The starting design is a 66-residue minibinder that lays one strand alongside a strand of its target, a bacterial BrnT family toxin, and rests two helices against the neighboring surface.

Target sequence: MFEWDENKRLSNLEKHNLDFVDSRLLFDGKPAITVTSAVSSETRYLTTAEISGKFYSVVWTWRGDVRRIISFRRARDEEERA

Starting binder sequence: QSSLTIKFVLPANATEEEKKKVYEEVIDEIEKFFKDKLLPKEWRPQFLRALKDEVKDFISTLTVYN

Co-folded model of the target and the binder:
């Protein structure tokens, strides 16, 4: 289950041309790398994976059993960001 | 299917030196995983470089959220 702030979804769509709805593809059982803080008062997760030949990252947190999506963008190294 | 979850510890007011140390520890763990596992071909060196940059950004912005 997924949720998000609608204003954040629209802002992310405008800034990155990616819809939070599609971030669900990073959690479909295919290989992914997740990094998380062990001691944050609100634990945040960064999940990075490949979708159709491109790499993407999602920042998210747990709300009960629901993933709350915070940010969704292309995962590019510095040279690609030009 | 292979997936990896890495946990790190960072205080809310971490210095840039503490952030750099945590980043290096996280990257070392990721590189060991890539070395020790047969990963999809799509996860070539470009993915590792992109992941390193994403991890750097993630670590550097955590104290802003707190």
């Amino acid at each position: 289950m997924f949720e998000w702030d609608e204003n954040k979804r629209l802002s992310n769509l405008e800034k990155h041309n990616l819809d939070f709805v599609d971030s669900r593809l990073l959690f479909d059982g295919k290989p992914a790398i997740t990094v998380t803080s062990a001691v944050s008062s609100e634990t945040r997760y960064l999940t990075t994976a490949e979708i159709s030949g491109k790499f993407y990252s999602v920042v998210w947190t747990w709300r009960g059993d629901v993933r709350r999506i915070i940010s969704f963008r292309r995962a590019r190294d510095e040279e690609e960001r030009a | 299917q292979s997936s990896l979850t890495i946990k790190f510890v960072l205080p809310a007011n971490a210095t840039e030196e503490e952030k750099k140390k945590v980043y290096e520890e996280v990257i070392d763990e990721i590189e060991k995983f890539f070395k020790d596992k047969l990963l999809p071909k799509e996860w070539r060196p470009q993915f590792l470089r992109a992941l390193k940059d994403e991890v750097k950004d993630f670590i550097s912005t955590l104290t802003v959220y707190n």

Binder L4, I6 and F8 form backbone hydrogen bonds along the target from A32 to A38. The helices cover target I33, V35 and L46 with nonpolar side chains, and the second helix adds salt bridges to target R73 and D77. All structures and binding effects here are computed, and none has been tested experimentally. Each step modifies the best design so far, called the parent.

Under Q1M+E42I, predicted binding is essentially unaffected. Binder position 1 loses a faint touch on target G29, while I42 reaches target P31. Binder R44 gains a salt bridge to target E50 and binder F33 leaves target I33, so gains and losses may cancel. The parent stays.

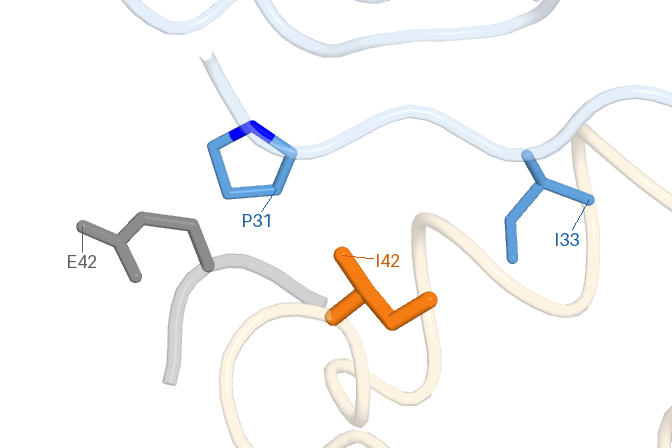
E42I near target P31 and I33, with the old binder laid onto the new pose, the old side chain gray, the new one orange and target residues blue. These views use one predicted model apiece and draw its polar contacts as dashes; some don't hold up in repeat predictions, and the text doesn't count them.

With K7F+V55E, the binder likely ranks far below the parent, which is kept. Binder K7 lay against target T36 and A38, and V55 grazed target V35 and L46. The variant cannot be placed reliably. A charge beside that nonpolar patch may be costly, but either substitution could be responsible.

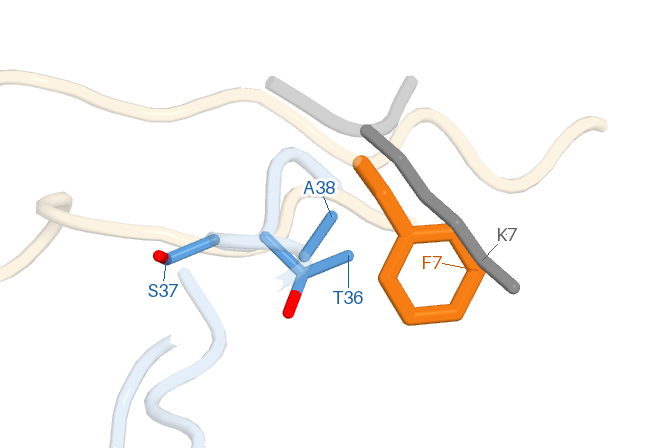
K7F near target T36, S37 and A38, with the variant laid onto the parent's pose.

Next comes I6H+F58Y: predicted binding worsens, and the pair is dropped. Binder H6 keeps the backbone bond to target T36 but loses that to T34, and binder L4 loses its bond to target A32, suggesting looser strand pairing. Y58 hydrogen-bonds to target S37 but gives up the phenylalanine's contacts with target V35, R44 and Y45.

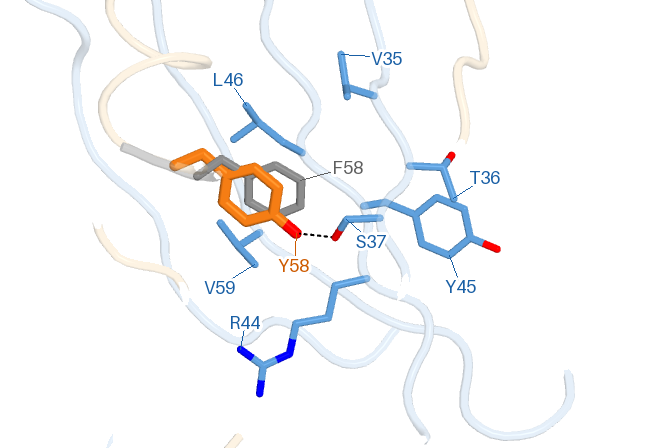
F58Y among target V35, S37, R44, Y45, L46 and V59.

Variant T5V+A50F is predicted to preserve affinity and is not adopted. Binder V5 only brushes target T34, where threonine packed. F50 spreads over target F55, Y56, S57, R74 and A75, well beyond alanine's reach, but binder R49 loses its salt bridge to target D77, perhaps offsetting the extra packing.

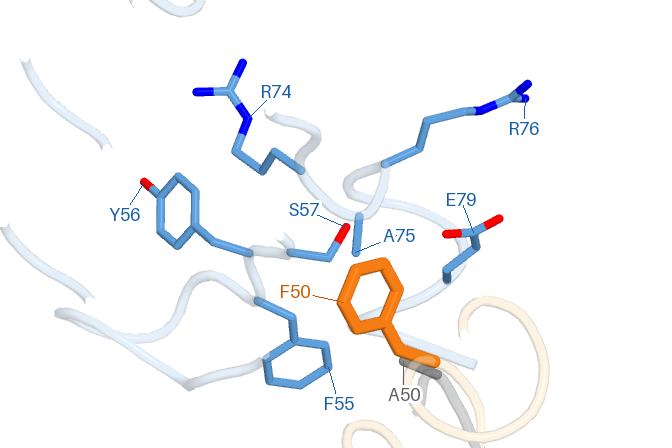
A50F beside target F55, Y56, S57, R74, A75 and R76.

D57L+L62I is expected to leave affinity intact, so the parent stands. Binder position 57 surrenders its salt bridge to target R73, while position 62 settles more closely against target R44. Either that bridge matters little or the new packing compensates.

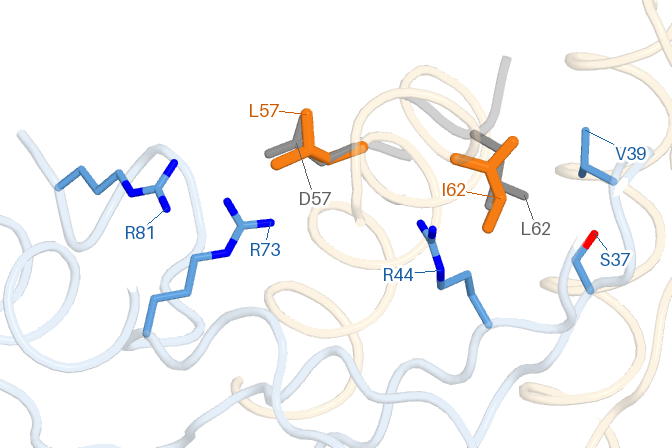
D57L and L62I near target S37, V39, R44 and R73.

I'd call F47H+R49L neutral for predicted binding, and it is not carried forward. Binder F47 touched target I33, T48, A49 and F55, of which histidine retains only F55. L49 still meets target D77 but cannot form a salt bridge. New contacts, including binder W43 against target A49, may soften these losses.

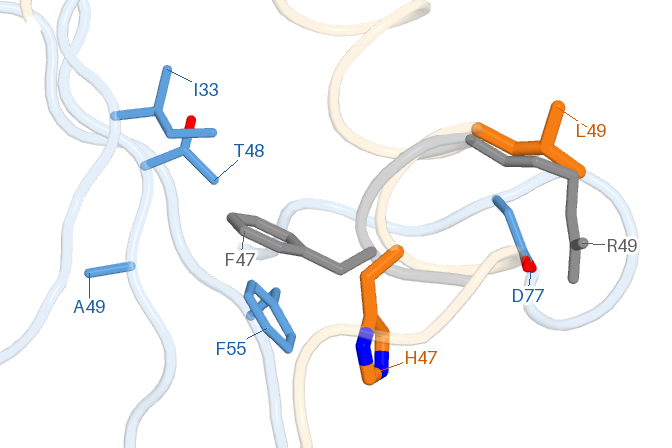
F47H and R49L with target I33, T48, A49, F55 and D77.

Under K7Q+F8Q, modelled binding is worse, and the parent remains. Binder Q7 keeps target T36 but loses A38. Q8 hydrogen-bonds to target T36 and S37, yet lacks the ring's packing across V35 to S37 and the backbone bond to A38. The aromatic side chain plausibly helps seat this end of the strand.

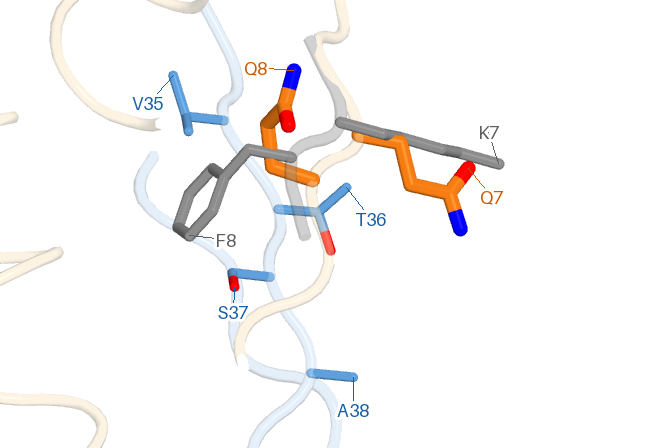
K7Q and F8Q along target V35, T36, S37 and A38.

With V26E+F58E, the binder likely falls far below the parent and is set aside. Both original side chains contacted target V35, and F58 also covered target R44, Y45 and L46. No dependable bound arrangement emerges, probably because burying carboxylates on a largely nonpolar surface is expensive.

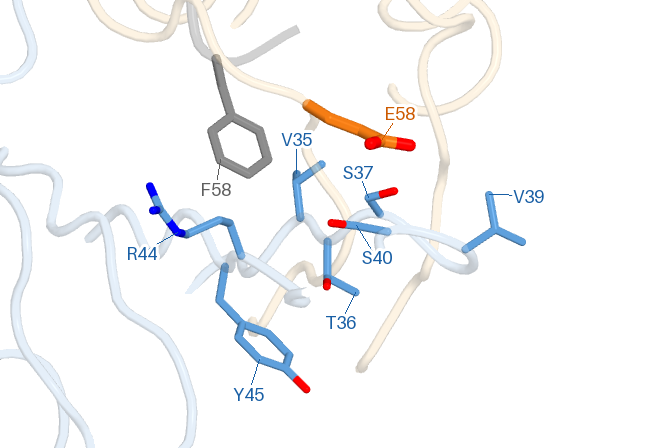
F58E near target V35, S37, R44 and Y45, with the variant laid onto the parent's pose.

For A50R+L51I, the prediction is that binding holds. Binder R50 keeps alanine's contacts with target A75 and R76, adding packing against F55, a hydrogen bond to the A75 backbone and salt bridges to D77 and E80. I51 meets target I33 and T48 as leucine did. The contacts do not explain the absence of a gain, and the parent stays.

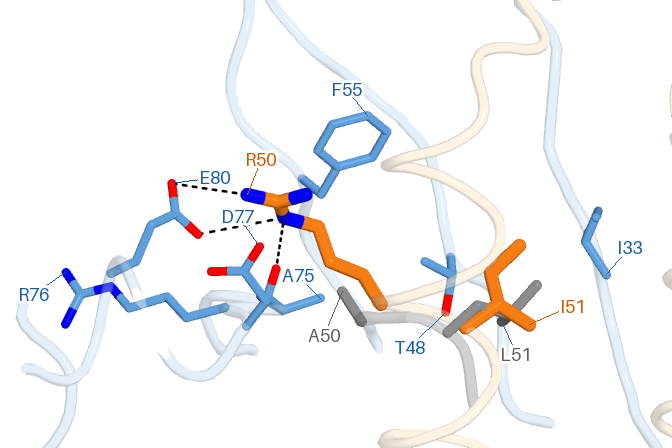
A50R and L51I with target I33, T48, F55, A75, D77 and E80.

Variant A50S+F58Y is computed to lower affinity and is discarded. Binder S50 trades packing against target A75 and R76 for contact with F55 and a hydrogen bond to the R76 backbone, while binder R49 loses its bridge to target D77. Y58 retains the ring's contacts and bonds to the target R44 backbone. Both tyrosine-58 variants fare worse, hinting at a cost for burying the hydroxyl, though neither isolates it.

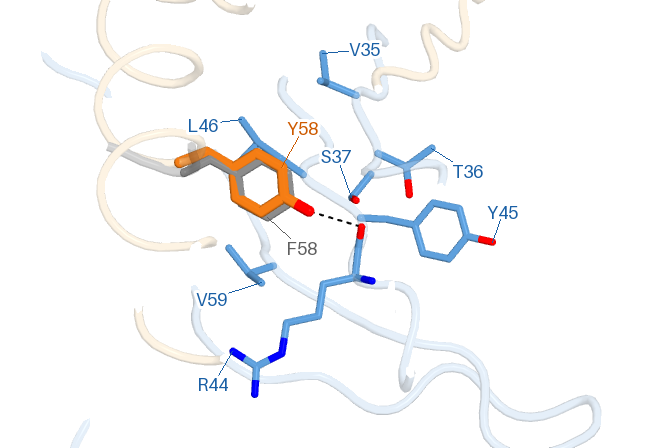
F58Y beside target V35, R44, Y45 and L46.

I6L+L51R is expected to lower affinity sharply, leaving the parent in place. Binder I6 paired with target T34 and T36, and L51 sat against target I33 and T48. The variant's placement is too uncertain to read contacts from, but a long, charged arginine in leucine's nonpolar site is the likelier cause.

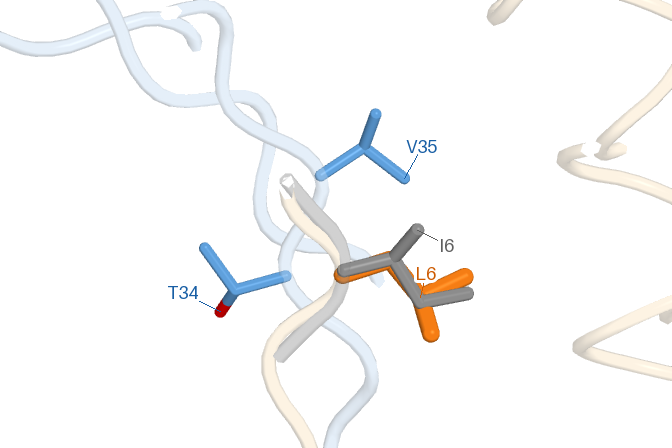
I6L next to target T34 and V35.

I'd call I6V+E42N a winner for predicted binding, and it becomes the parent. Binder V6 preserves the backbone bonds to target T34 and T36, and like isoleucine it is β-branched, which suits a strand. E42 had no stable contact, whereas N42 touches and hydrogen-bonds to target E50. Removing a negative charge near that glutamate may help, although the substitutions are not separated.

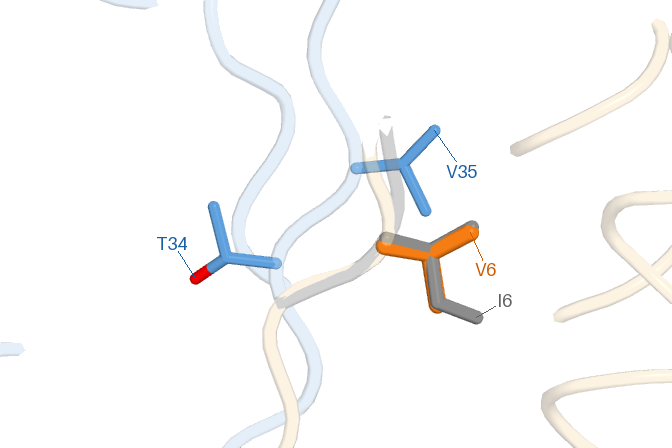
I6V next to target T34 and V35.

Under I30L+N42Y, predicted binding is better, and both substitutions are kept. Binder L30 touches target I33 more lightly than isoleucine did, and Y42 exchanges the bond to target E50 for packing against P31. Binder S3 loses its bond to target A32, but binder R44 and A50 now reach target F55. Aromatic rings sit well on proline, so that contact and the added coverage may explain the gain.

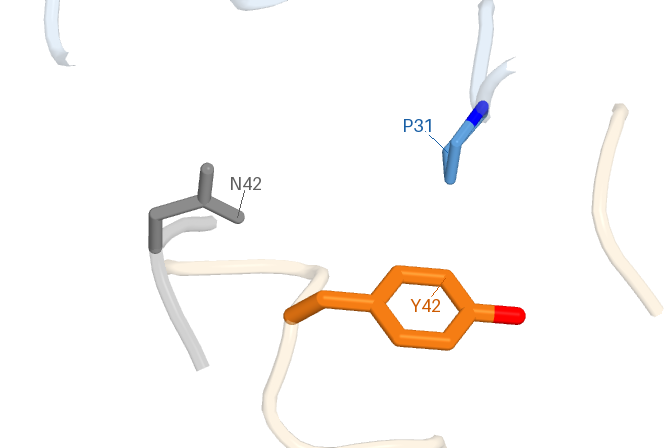
N42Y beside target P31, with the old binder laid onto the new pose.

With S3Q+A50V, the binder likely ranks above the parent and replaces it. Binder S3 only skimmed target A32, while the longer Q3 hydrogen-bonds to the target K30 backbone. V50 keeps target F55, A75 and R76 and adds D77, against which binder R49 no longer packs. Either substitution could supply the benefit.

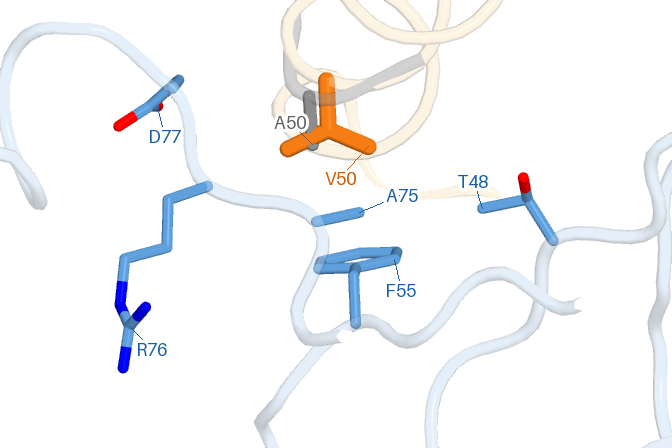
A50V among target T48, F55, A75, R76 and D77.

Turning to V6A+R49E, predicted binding worsens, so neither is retained. Binder A6 keeps valine's backbone bonds, though alanine favors strands less. E49 replaces the salt bridge to target D77 with a negative charge near target E78. Since earlier variants lost that bridge without harm, repulsion or a less stable strand seems the better explanation.

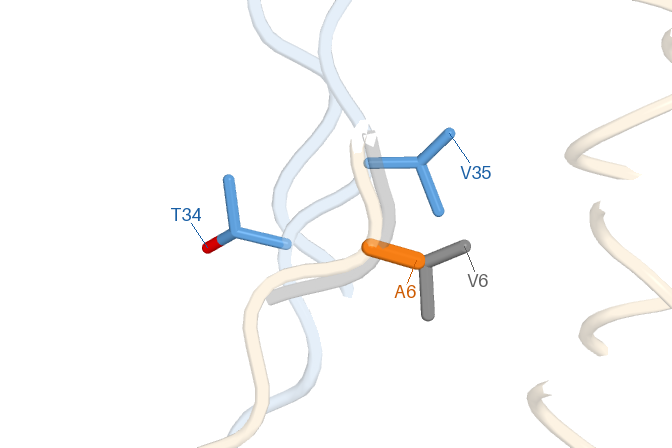
V6A next to target T34 and V35.

Variant F47M+L62H is predicted to preserve affinity, and the parent is unchanged. Binder M47 keeps target I33, T48 and F55 while losing A49, suggesting that a flexible nonpolar chain can stand in for the ring. Binder position 62 shifts from target R44 to V39.

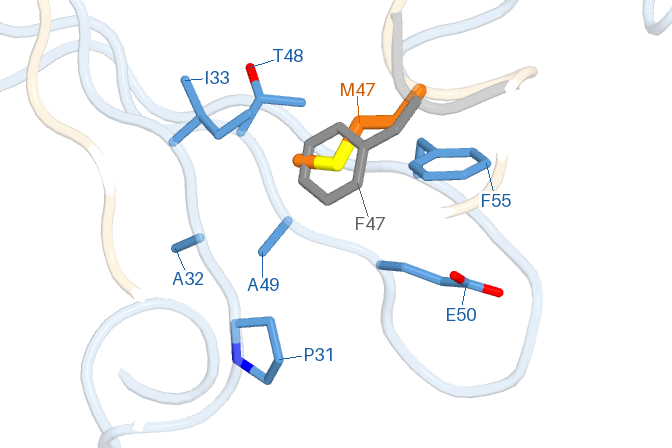
F47M among target I33, T48, A49 and F55.

The best design overall carries S3Q+I6V+I30L+E42Y+A50V. It ranks far above the start in predicted binding, with a confidently modelled interface.

Final binder sequence: QSQLTVKFVLPANATEEEKKKVYEEVIDELEKFFKDKLLPKYWRPQFLRVLKDEVKDFISTLTVYN

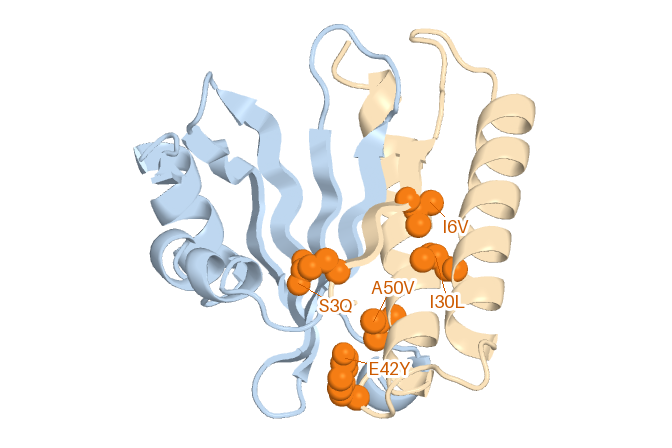
The whole final complex, with the target pale blue, the binder pale orange and side chains that differ from the start as orange spheres.

For this target, the predictions favor a binder strand paired through positions 4, 6 and 8, with a β-branched residue at 6 and phenylalanine at 8. They also favor nonpolar side chains at binder 26, 51 and 58 covering target I33, V35 and L46, with phenylalanine preferred to tyrosine at 58. Around that core, gains accompany binder glutamine at 3, asparagine or tyrosine at 42, leucine at 30 and valine at 50, while positions 47, 57 and 62 tolerate change.

Because the substitutions come in pairs, these individual preferences remain inferences. The predictions argue against histidine or alanine at binder 6, glutamine at 8 and an acid at 49 near target D77 and E78. Above all, they disfavor charges at binder 26, 51, 55 and 58, which face the target's nonpolar surface.